Scientist: The target is the NUDIX domain-containing protein from Neptunomonas concharum.
Target sequence: MLYKKRRFFVKKRLNSTKSFVVGFLFNPSLTHVVLIEKNKPLWQKGRLNGLGGLVNDGESISNAISREVFEESGVMLPPQLWSQFHKTTNKDDKIVHYFFAVSSLANKAKSNEKEKVSLVSINQLPSNCLHDIKKLIMLAMGRMDCTSI
Starting binder, a 72-residue minibinder: MLTPEERQVLRDMLRFAGPALGVVERRKRRAAANPGDEELRRRTEAIVEGFIEQYAAFFPEVAAIVRRLALR

Predicted starting complex, target first:
């Protein structure tokens, strides 16, 4: 048995940290939100989440959420209309940046990729939502109240 | 050579639509590289049409502003 392990310490490198964005697009009456049925990663397959994806190298997180939302739903909301309200960091140096936006363009969201995009009632969330979606929606709406003054 | 006002209009357009334009360019390139993929072609056309529709709403307004400034 070889006890001399090669050094498997993964030194933290700036280029190994991955950032993701997730956006919740609400209608103006705050009764509905745009969600997407995920195909990837496997643990999300068949589950509803906000629109989003991986932040590209050299891309700001605001540009990333604007890009992902357009790519997935066809809704063009400029980076400046997205408000960050939450961030998570896990042990694998993965960072998720959470955004919300409010626009009547929520009513125009379509499925631009294989993943189905839909406008979902906040009071009747489907059972296949990711387990934290209701909590994230409530956090986003709470942030709207704080910033609306 | 662009005037300072024309440069500001272009900067505003790129800030507003830059991320969406990048998606359009990538999708058109992918569709061109896969000409037999009918589903990819249809999705790409829908994305391009949606971009044009939304961009046209902002672009004519911006052009109208530039025209008014040039006449003053």
């Amino acid at each position: 048995m070889l006890y001399k392990k090669r050094r498997f310490f993964v030194k933290k490198r700036l280029n190994s940290t991955k950032s993701f964005v997730v956006g919740f697009l609400f209608n103006p009456s705050l009764t509905h939100v745009v969600l997407i049925e995920k195909n990837k990663p496997l643990w999300q397959k068949g589950r509803l989440n906000g629109l989003g994806g991986l932040v590209n190298d050299g891309e700001s997180i605001s540009n990333a959420i604007s890009r992902e939302v357009f790519e997935e739903s066809g809704v063009m909301l400029p980076p400046q209309l997205w408000s960050q309200f939450h961030k998570t960091t896990n042990k694998d140096d993965k960072i998720v940046h959470y955004f919300f936006a409010v626009s009547s363009l929520a009513n125009k969201a379509k499925s631009n990729e294989k993943e189905k995009v839909s406008l979902v009632s906040i009071n009747q969330l489907p059972s296949n939502c990711l387990h934290d979606i209701k909590k994230l929606i409530m956090l986003a709406m709470g942030r709207m109240d704080c910033t609306s003054i | 050579m662009l005037t300072p006002e024309e440069r500001q209009v272009l900067r505003d357009m790129l800030r507003f639509a830059g991320p969406a334009l990048g998606v359009v360019e990538r999708r058109k390139r992918r569709a061109a590289a896969n000409p037999g993929d009918e589903e990819l072609r249809r999705r790409t056309e829908a994305i391009v049409e949606g971009f044009i529709e939304q961009y046209a709403a902002f672009f004519p307004e911006v052009a109208a502003i530039v025209r008014r400034l040039a006449l003053r």
Structures and outcomes alike are computed, not measured: each substitution's effect is inferred from how favorably a structure prediction model rates the interface. The first candidate carries Val23→Leu + Phe51→Met + Phe58→Arg, with Val23 in the binder's first helix and the two phenylalanines in its second. What do the old residues touch, and is this variant a poorer binder of the target than the working design?

Colleague: The model can't place the starting binder with confidence, so no contacts can be assigned to the old residues. As for the outcome, yes, it is predicted to be a poorer binder, by a plain margin. The new side chains have no trustworthy placement either, so contacts can't explain the drop. The starting sequence remains the working design.

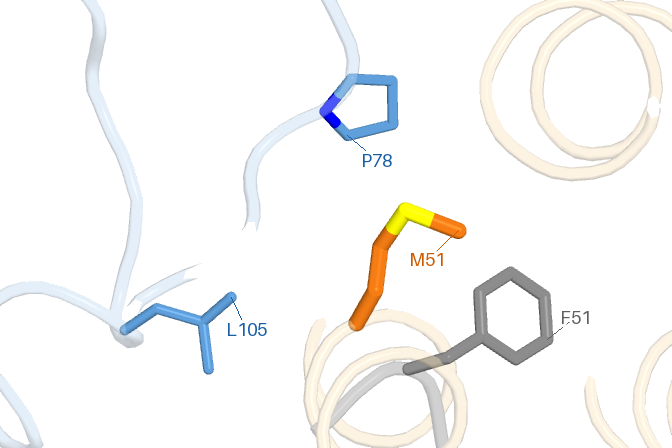
Close-up of Phe51→Met, with the old binder laid onto the new pose: old side chain gray, new one orange, and the target's Pro78 and Leu105 blue. Each close-up shows one of several predicted models, with close polar atoms joined by dashes; the discussion ignores those that don't recur across predictions.

Scientist: Next is Arg15→Lys + Ala20→Ser + Val24→Ile, all in the first helix, and again with no reliable contacts beforehand. Does this set strengthen how the binder holds onto the target?

Colleague: No, predicted binding stays roughly where it was. There is still no dependable pose. The swaps are mild ones: a positive charge for a positive charge, small for small, greasy for greasy. That may be why little changes, but it says little about the interface. The working design stays as it is.

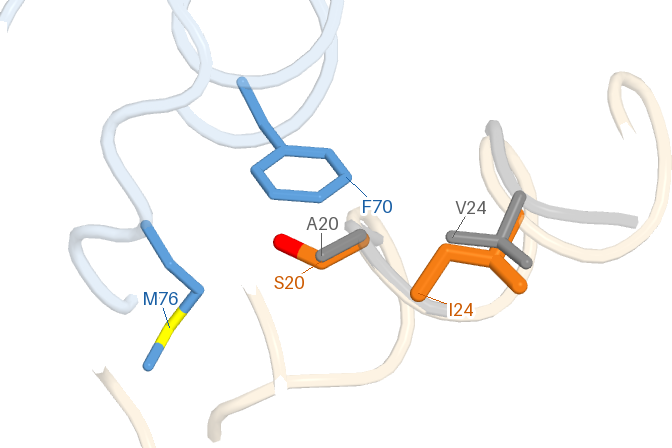
Close-up of Ala20→Ser and Val24→Ile, with the target's Phe70 and Met76.

Scientist: Now the second helix: Ala46→Arg + Ile47→Thr + Ala57→His. The old residues still have no assignable partners. Rank this candidate against the working design: which binds the target more strongly?

Colleague: The variant appears far stronger in the prediction, and it becomes the working design. Contacts can now be read: the binder's Thr47 rests against the target's Phe70, while Arg46 and His57 make no steady contact. Thr47 is the only one of the three with a visible partner, but the substitutions came together, so the gain can't be assigned to any one of them.

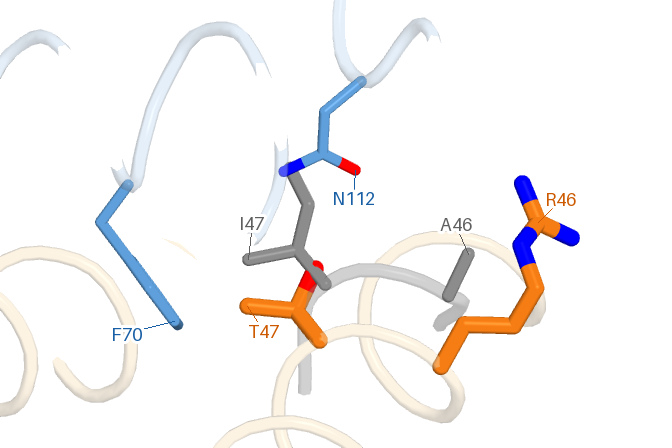
Close-up of Ile47→Thr and Ala46→Arg, with the target's Phe70 and Asn112.

Scientist: On that design, take Phe16→Met alone. Phe16 sits in the first helix and packs against the target's Pro78. After the change, does the binder hold the target more or less avidly?

Colleague: Far less avidly, by the prediction. Met16 still packs on Pro78, but elsewhere the binder's Gln54 loses its contact with the target's Leu105. Losing the flat aromatic ring is a likely cause, though the contact list alone doesn't account for so large a drop. Phe16 stays.

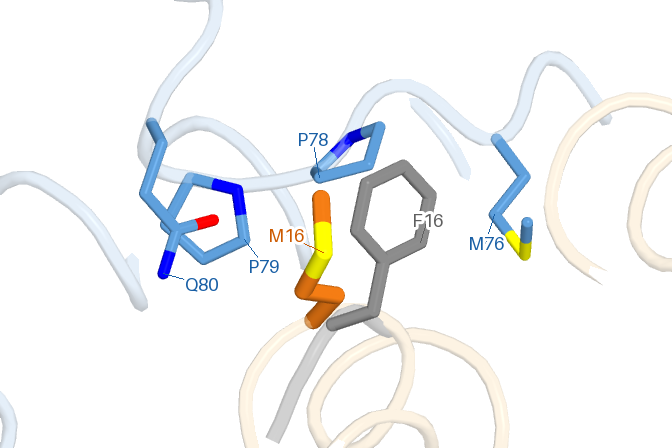
Close-up of Phe16→Met, with the target's Met76, Pro78, Pro79 and Gln80.

Scientist: Another candidate combines Arg15→Gln + Phe16→Trp + Phe58→Lys. Arg15 only grazes the target's Gln80, Phe16 packs on Pro78, and Phe58 lies among the target's Met76, Pro78, Leu81 and Leu105. True or false: relative to the working design, this set would favor binding.

Colleague: False; it is predicted to disfavor binding strongly. Gln15 now packs on Gln80, and Trp16 reaches both Pro78 and Leu81, yet Lys58 finds no steady partner. The binder also loses its Glu53 salt bridge with the target's Lys108, along with contacts from Gln54 and Tyr55. A charged lysine probably suits that greasy pocket poorly, but the three changes can't be separated. The working design is unchanged.

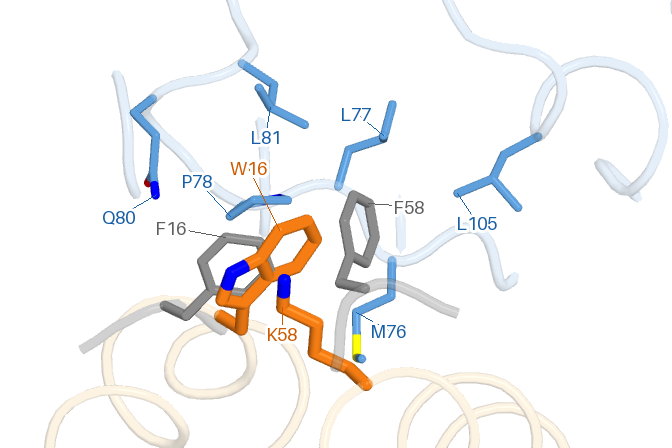
Close-up of Phe16→Trp and Phe58→Lys, with the target's Met76, Leu77, Pro78, Gln80, Leu81 and Leu105.

Scientist: Then Ala20→Gln + Thr47→Phe + Gln54→Thr. Ala20 nestles against the target's Phe70 and Met76, and Thr47 against Phe70. Gln54 hydrogen-bonds to the backbone of Gly74 and Met76 and packs on Val75, Met76 and Leu105. Does this variant retain, exceed or fall short of the working design's binding?

Colleague: It falls far short in the prediction. The model loses its reliable pose, so there are no new contacts to compare. Two of the changes put bulkier side chains where small ones had fitted against Phe70, so crowding is a fair guess, but the trio hides which change matters. Nothing is carried forward.

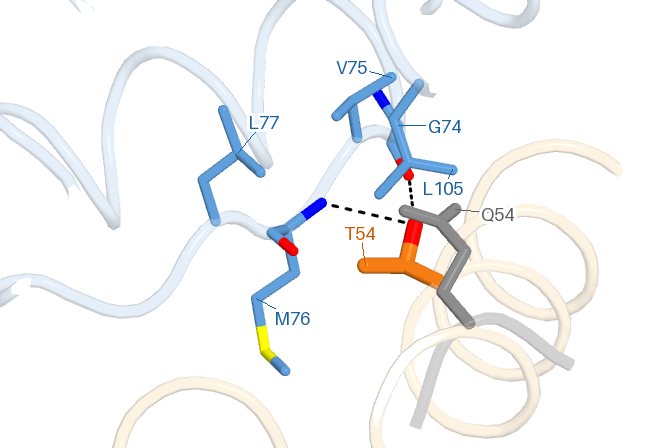
Close-up of Gln54→Thr, with the target's Gly74, Val75, Met76, Leu77 and Leu105.

Scientist: What about Arg26→Pro + Phe51→Leu + Gln54→Asn? Arg26 forms a salt bridge with the target's Glu71, Phe51 packs on Phe70 and Met76, and Gln54 has the contacts just described. Is this a poorer binder than the working design?

Colleague: Yes, a far poorer one, as predicted. Again the pose is no longer dependable. Proline tends to break helices, and Arg26 sits within one, so that change is a reasonable suspect. The other two could contribute as well, and no single one can be blamed. The working design stands.

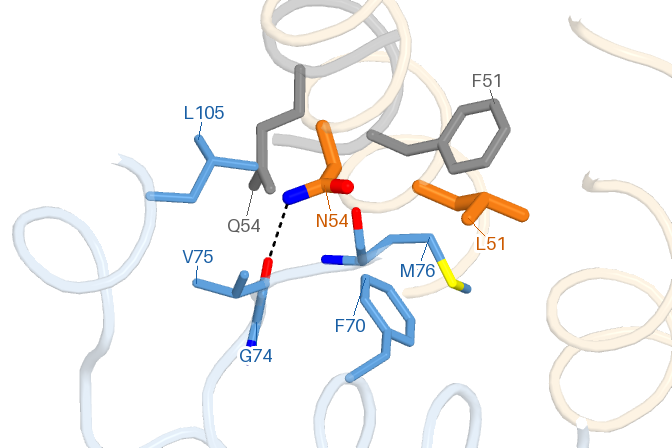
Close-up of Gln54→Asn and Phe51→Leu, with the target's Phe70, Gly74, Val75, Met76 and Leu105.

Scientist: Consider Glu53→Asp by itself. Glu53, in the second helix, makes a salt bridge with the target's Lys108. Does the shorter acid strengthen the binder's hold?

Colleague: No, predicted binding stays roughly where it was. Asp53 keeps the negative charge but makes no steady contact, presumably because its side chain is shorter. This salt bridge therefore seems to add little to the predicted binding. Glu53 is kept.

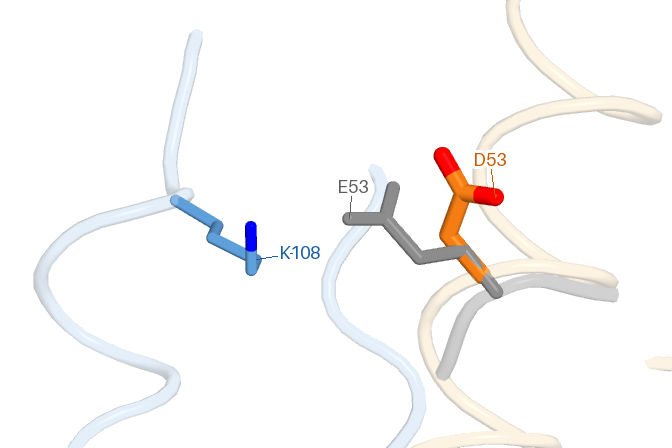
Close-up of Glu53→Asp, with the target's Lys108.

Scientist: Now Gln54→Ser alone. Gln54 still bonds to the backbone of the target's Gly74 and Met76 and packs on Val75, Met76 and Leu105. Which ranks higher, this candidate or the working design?

Colleague: The variant appears stronger in the prediction, by a plain margin, and becomes the working design. Ser54 itself touches less: it keeps a hydrogen bond to Met76's backbone and packs on that residue. Elsewhere, the binder's Phe16 now also packs on Met76, Arg27 on Glu71, and Arg46 hydrogen-bonds to Asn112. Perhaps the smaller polar side chain lets the surroundings settle better.

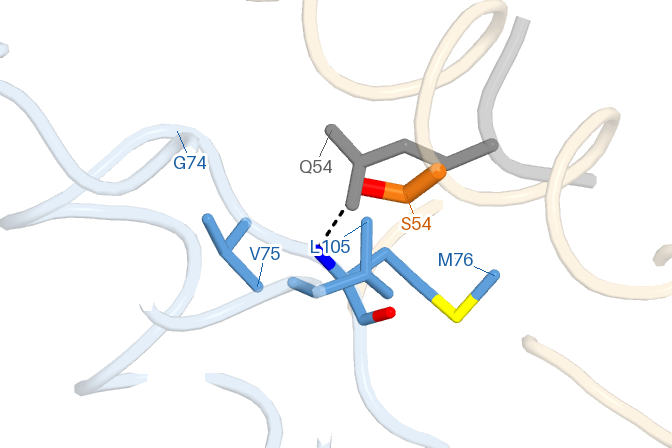
Close-up of Gln54→Ser, with the target's Gly74, Val75, Met76 and Leu105.

Scientist: On this new design, try Phe16→Leu + Gly50→Gln + Glu53→Asp. Phe16 packs on the target's Met76 and Pro78, Gly50 lightly brushes Phe70 and Gly74, and Glu53 both packs on and pairs with Lys108. Is the target bound more or less avidly?

Colleague: Far less avidly, it is predicted. Leu16 makes only glancing contacts, Gln50 packs on Gly74 and hydrogen-bonds to Asn112, and Asp53 just grazes Lys108. Arg27 loses Glu71, while Arg46 and Thr47 lose their hydrogen bonds to Asn112. Glu53→Asp made little difference alone on the earlier design, so suspicion falls on the other two, without separating them. The set is dropped.

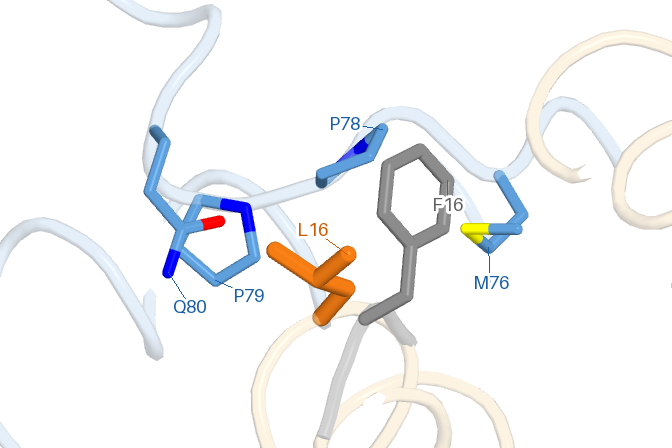
Close-up of Phe16→Leu, with the target's Met76, Pro78, Pro79 and Gln80.

Scientist: The next set is Ala17→Asp + Arg27→Phe + Ser54→Gly. Ala17 packs on the target's Met76, Arg27 packs on Glu71 and forms a salt bridge with Glu113, and Ser54 bonds to Met76's backbone. True or false: this would favor binding relative to the working design.

Colleague: False; the prediction is that it strongly disfavors binding. Phe27 packs on Asn112 and Glu113 but can't replace the lost charge pairing. Asp17 and Gly54 make only faint contacts, and Phe16 loses both Met76 and Pro78. Arg30 does gain a salt bridge with Glu113, evidently not enough to compensate. An acid at position 17 probably sits badly beside greasy Met76, but the blame is shared. The working design holds.

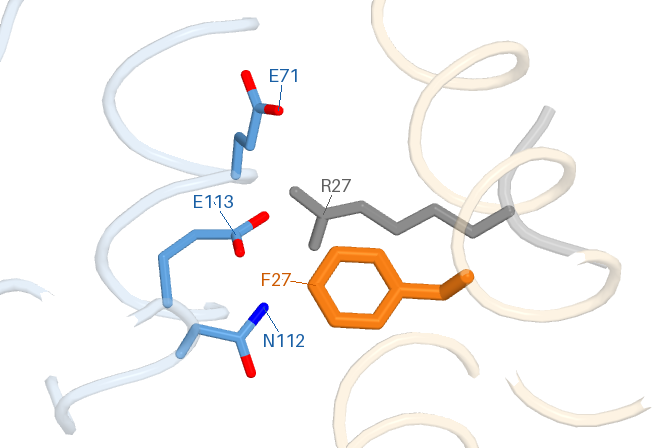
Close-up of Arg27→Phe, with the target's Glu71, Asn112 and Glu113.

Scientist: Arg43→Lys is a single change in the second helix, where Arg43 just grazes the target's Asn112. Does the variant retain, exceed or fall short of the working design's binding?

Colleague: It retains it, according to the prediction. Lys43 makes similarly faint contact with Asn112 and Glu113. The positive charge is preserved and the contact was slight to begin with, which likely explains the small effect. Arg43 remains.

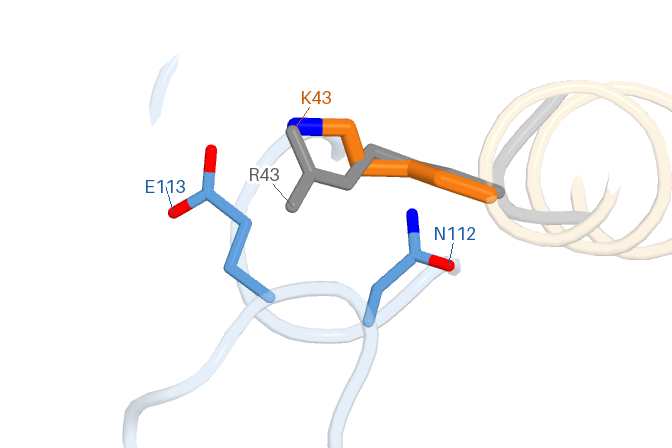
Close-up of Arg43→Lys, with the target's Asn112 and Glu113.

Scientist: Arg27→Gly now stands alone. Arg27 packs on the target's Glu71 and pairs with Glu113. Is this variant a poorer binder than the working design?

Colleague: Yes, far poorer in the prediction. Gly27 makes no steady contact, Arg46 loses its hydrogen bond to Asn112, and Phe58 loses Met76. Glycine has neither charge nor side chain to offer the two target acids, which is the likeliest reason. Arg27 is retained.

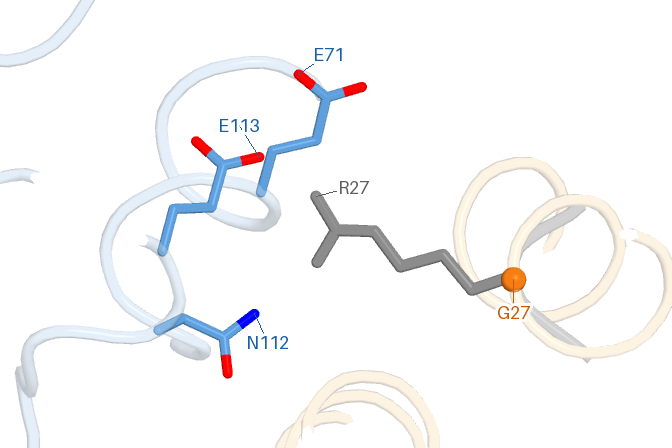
Close-up of Arg27→Gly, with the target's Glu71, Asn112 and Glu113.

Scientist: Here is Glu53→Asp once more, this time alone on the design carrying Ser54. Glu53 packs on the target's Lys108 and forms a salt bridge with it. Does the substitution strengthen the hold?

Colleague: No, predicted binding again stays about level. Asp53 merely brushes Lys108, and Phe58 loses its contact with Leu77. As before, the shorter acid gives up the salt bridge at little predicted cost. The working design doesn't change.

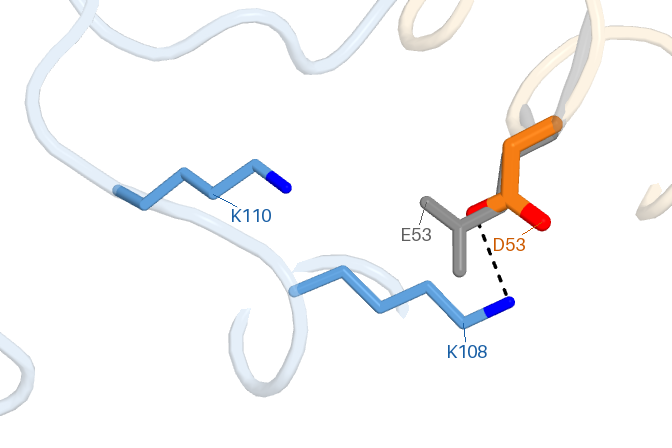
Close-up of Glu53→Asp on the Ser54 design, with the target's Lys108 and Lys110.

Scientist: Take Ala20→Tyr. Ala20, in the first helix, packs on the target's Phe70 and Met76. Which binds more strongly, the variant or the working design?

Colleague: The working design, by a large predicted margin. With Tyr20 the model no longer finds a dependable pose, so no new contacts can be listed. The likely reason is size: a large ring replaces a very small side chain in a place already occupied by Phe70 and Met76. Ala20 stays.

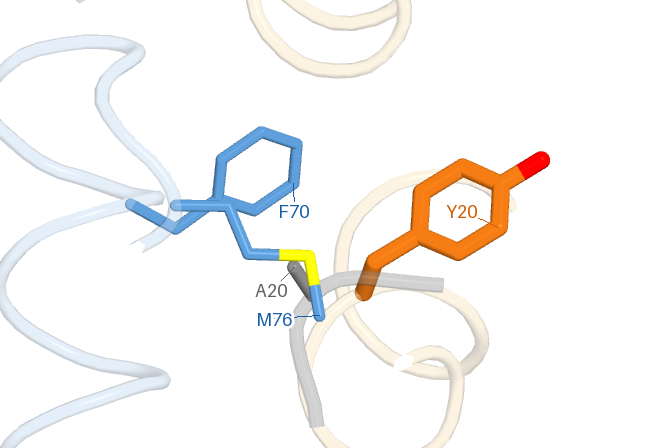
Close-up of Ala20→Tyr, with the target's Phe70 and Met76.

Scientist: And Glu53→His? The old residue is the one that packs on and pairs with the target's Lys108. Is binding more or less avid afterwards?

Colleague: Apparently neither; predicted binding looks unchanged. His53 still packs on Lys108, though without the salt bridge. That fits the aspartate results: the charge pairing here appears dispensable. Glu53 is kept.

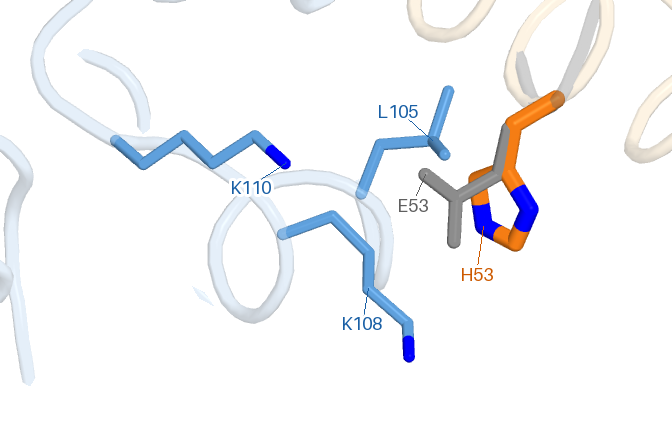
Close-up of Glu53→His, with the target's Leu105, Lys108 and Lys110.

Scientist: Next, Ala17→Phe + Val23→Tyr + Tyr55→Trp. Ala17 and Tyr55 both pack on the target's Met76, while Val23 packs on Arg67, Phe70 and Glu71. True or false: this set would favor binding.

Colleague: False; it is predicted to disfavor binding strongly. Phe17 still packs on Met76, and Tyr23 keeps Phe70 and Glu71 and adds a hydrogen bond to Glu113, but Trp55 has no steady contact. The binder's Pro19 also loses Asn63, Ser66 and Arg67. All three side chains grow, so the added bulk may push the first helix out of place, though no one change can be singled out. The set is not adopted.

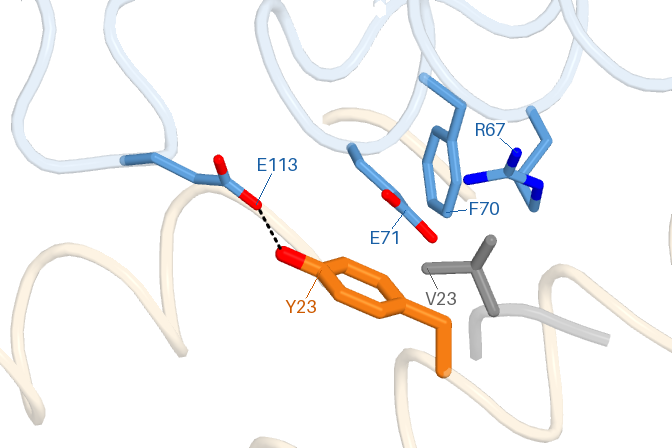
Close-up of Val23→Tyr, with the target's Arg67, Phe70, Glu71 and Glu113.

Scientist: Then Phe16→Leu + Arg26→His + Thr47→Tyr. Phe16 packs on the target's Met76 and Pro78, Arg26 pairs with Glu71, and Thr47 packs on Phe70 and hydrogen-bonds to Asn112. Does the variant retain, exceed or fall short of the working design's binding?

Colleague: It falls far short, as predicted. Tyr47 gains plenty, packing on Phe70, Glu71 and Gly74 and hydrogen-bonding to the backbone of Glu71, Glu72 and Ser73. Leu16 shifts to Asn63, Met76 and Pro79, His26 has no steady contact, and Ala17 and Pro19 lose partners. Losing the Arg26 charge pairing and the Phe16 ring plausibly outweighs the gains, but the set can't be untangled. The working design remains.

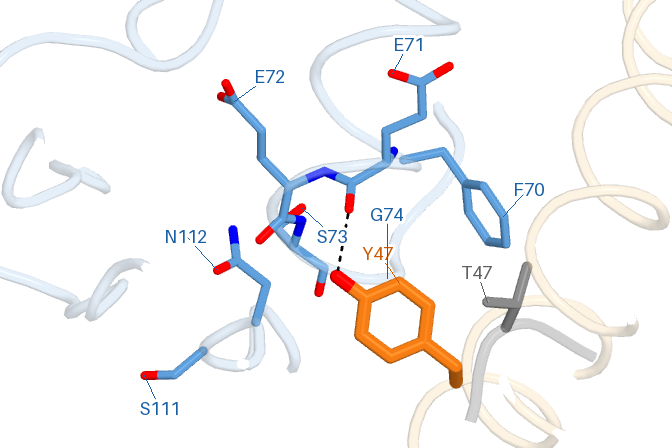
Close-up of Thr47→Tyr, with the target's Phe70, Glu71, Glu72, Ser73, Gly74, Ser111 and Asn112.

Scientist: Consider Glu39→Arg, a reversal of charge in the second helix. Glu39 has no steady contact with the target. Is the variant a poorer binder than the working design?

Colleague: No, it is predicted to be an equivalent binder. Arg39 makes no steady contact either, so the position probably lies outside the working interface. Glu39 is kept.

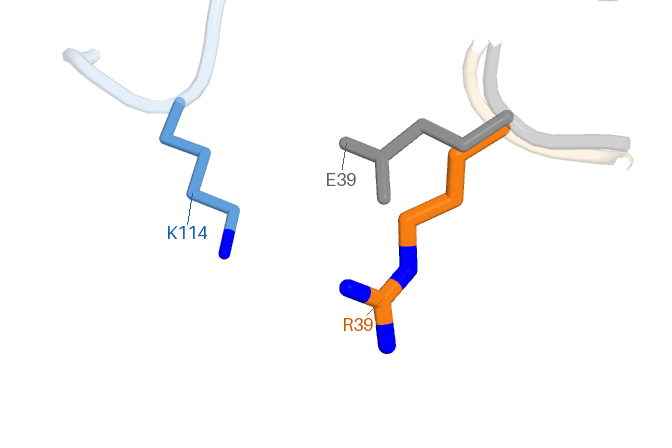
Close-up of Glu39→Arg, with the target's Lys114.

Scientist: So which design is the overall best, and how does it differ from the start?

Colleague: It is the one that gained Ser54, which also carries Arg46, Thr47 and His57. It has a confident predicted interface and is predicted to bind far more strongly than the starting binder.
Final binder sequence: MLTPEERQVLRDMLRFAGPALGVVERRKRRAAANPGDEELRRRTERTVEGFIESYAHFFPEVAAIVRRLALR

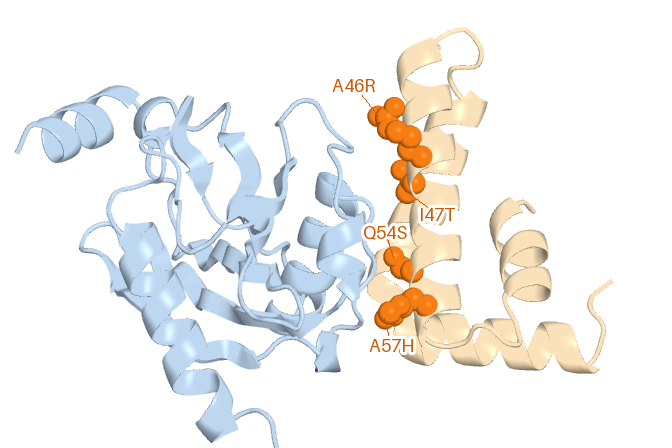
The whole final complex, target pale blue and binder pale orange, with the side chains that differ from the start shown as orange spheres.

Scientist: What, then, does this target want from a binder?

Colleague: The predictions favor two helices around a greasy ridge formed by the target's Phe70, Met76, Leu77, Pro78, Leu81 and Leu105. Phe16 and Phe58 cover much of it. At 16, methionine alone costs a lot, and leucine and tryptophan appear only in losing sets. At 58, arginine and lysine do too, so a large aromatic looks best at 16, and an uncharged, greasy one at 58. Phe51 also belongs here, though its replacements were never tested alone.

Where the helices press close, small residues are favored. Ala20 is the clearest case, since tyrosine alone costs the pose. Ala17 and Thr47 look similar, on weaker, combined evidence. At 54, serine alone improves on glutamine, while threonine, asparagine and glycine occur only in losing sets.

Beside the ridge, the target's Glu71 and Glu113 call for positive charge. Arg27 matters on its own evidence; Arg26 probably helps, but its replacements always came with others. By contrast, 53 tolerates glutamate, aspartate or histidine, 43 accepts arginine or lysine, and 39 seems indifferent.

What the predictions advise against is bulk at 20, a lost side chain at 27, and, more tentatively, charge facing the ridge or proline within the first helix. They also warn against counting contacts: several losing candidates gained new ones, while serine at 54 did better with fewer of its own.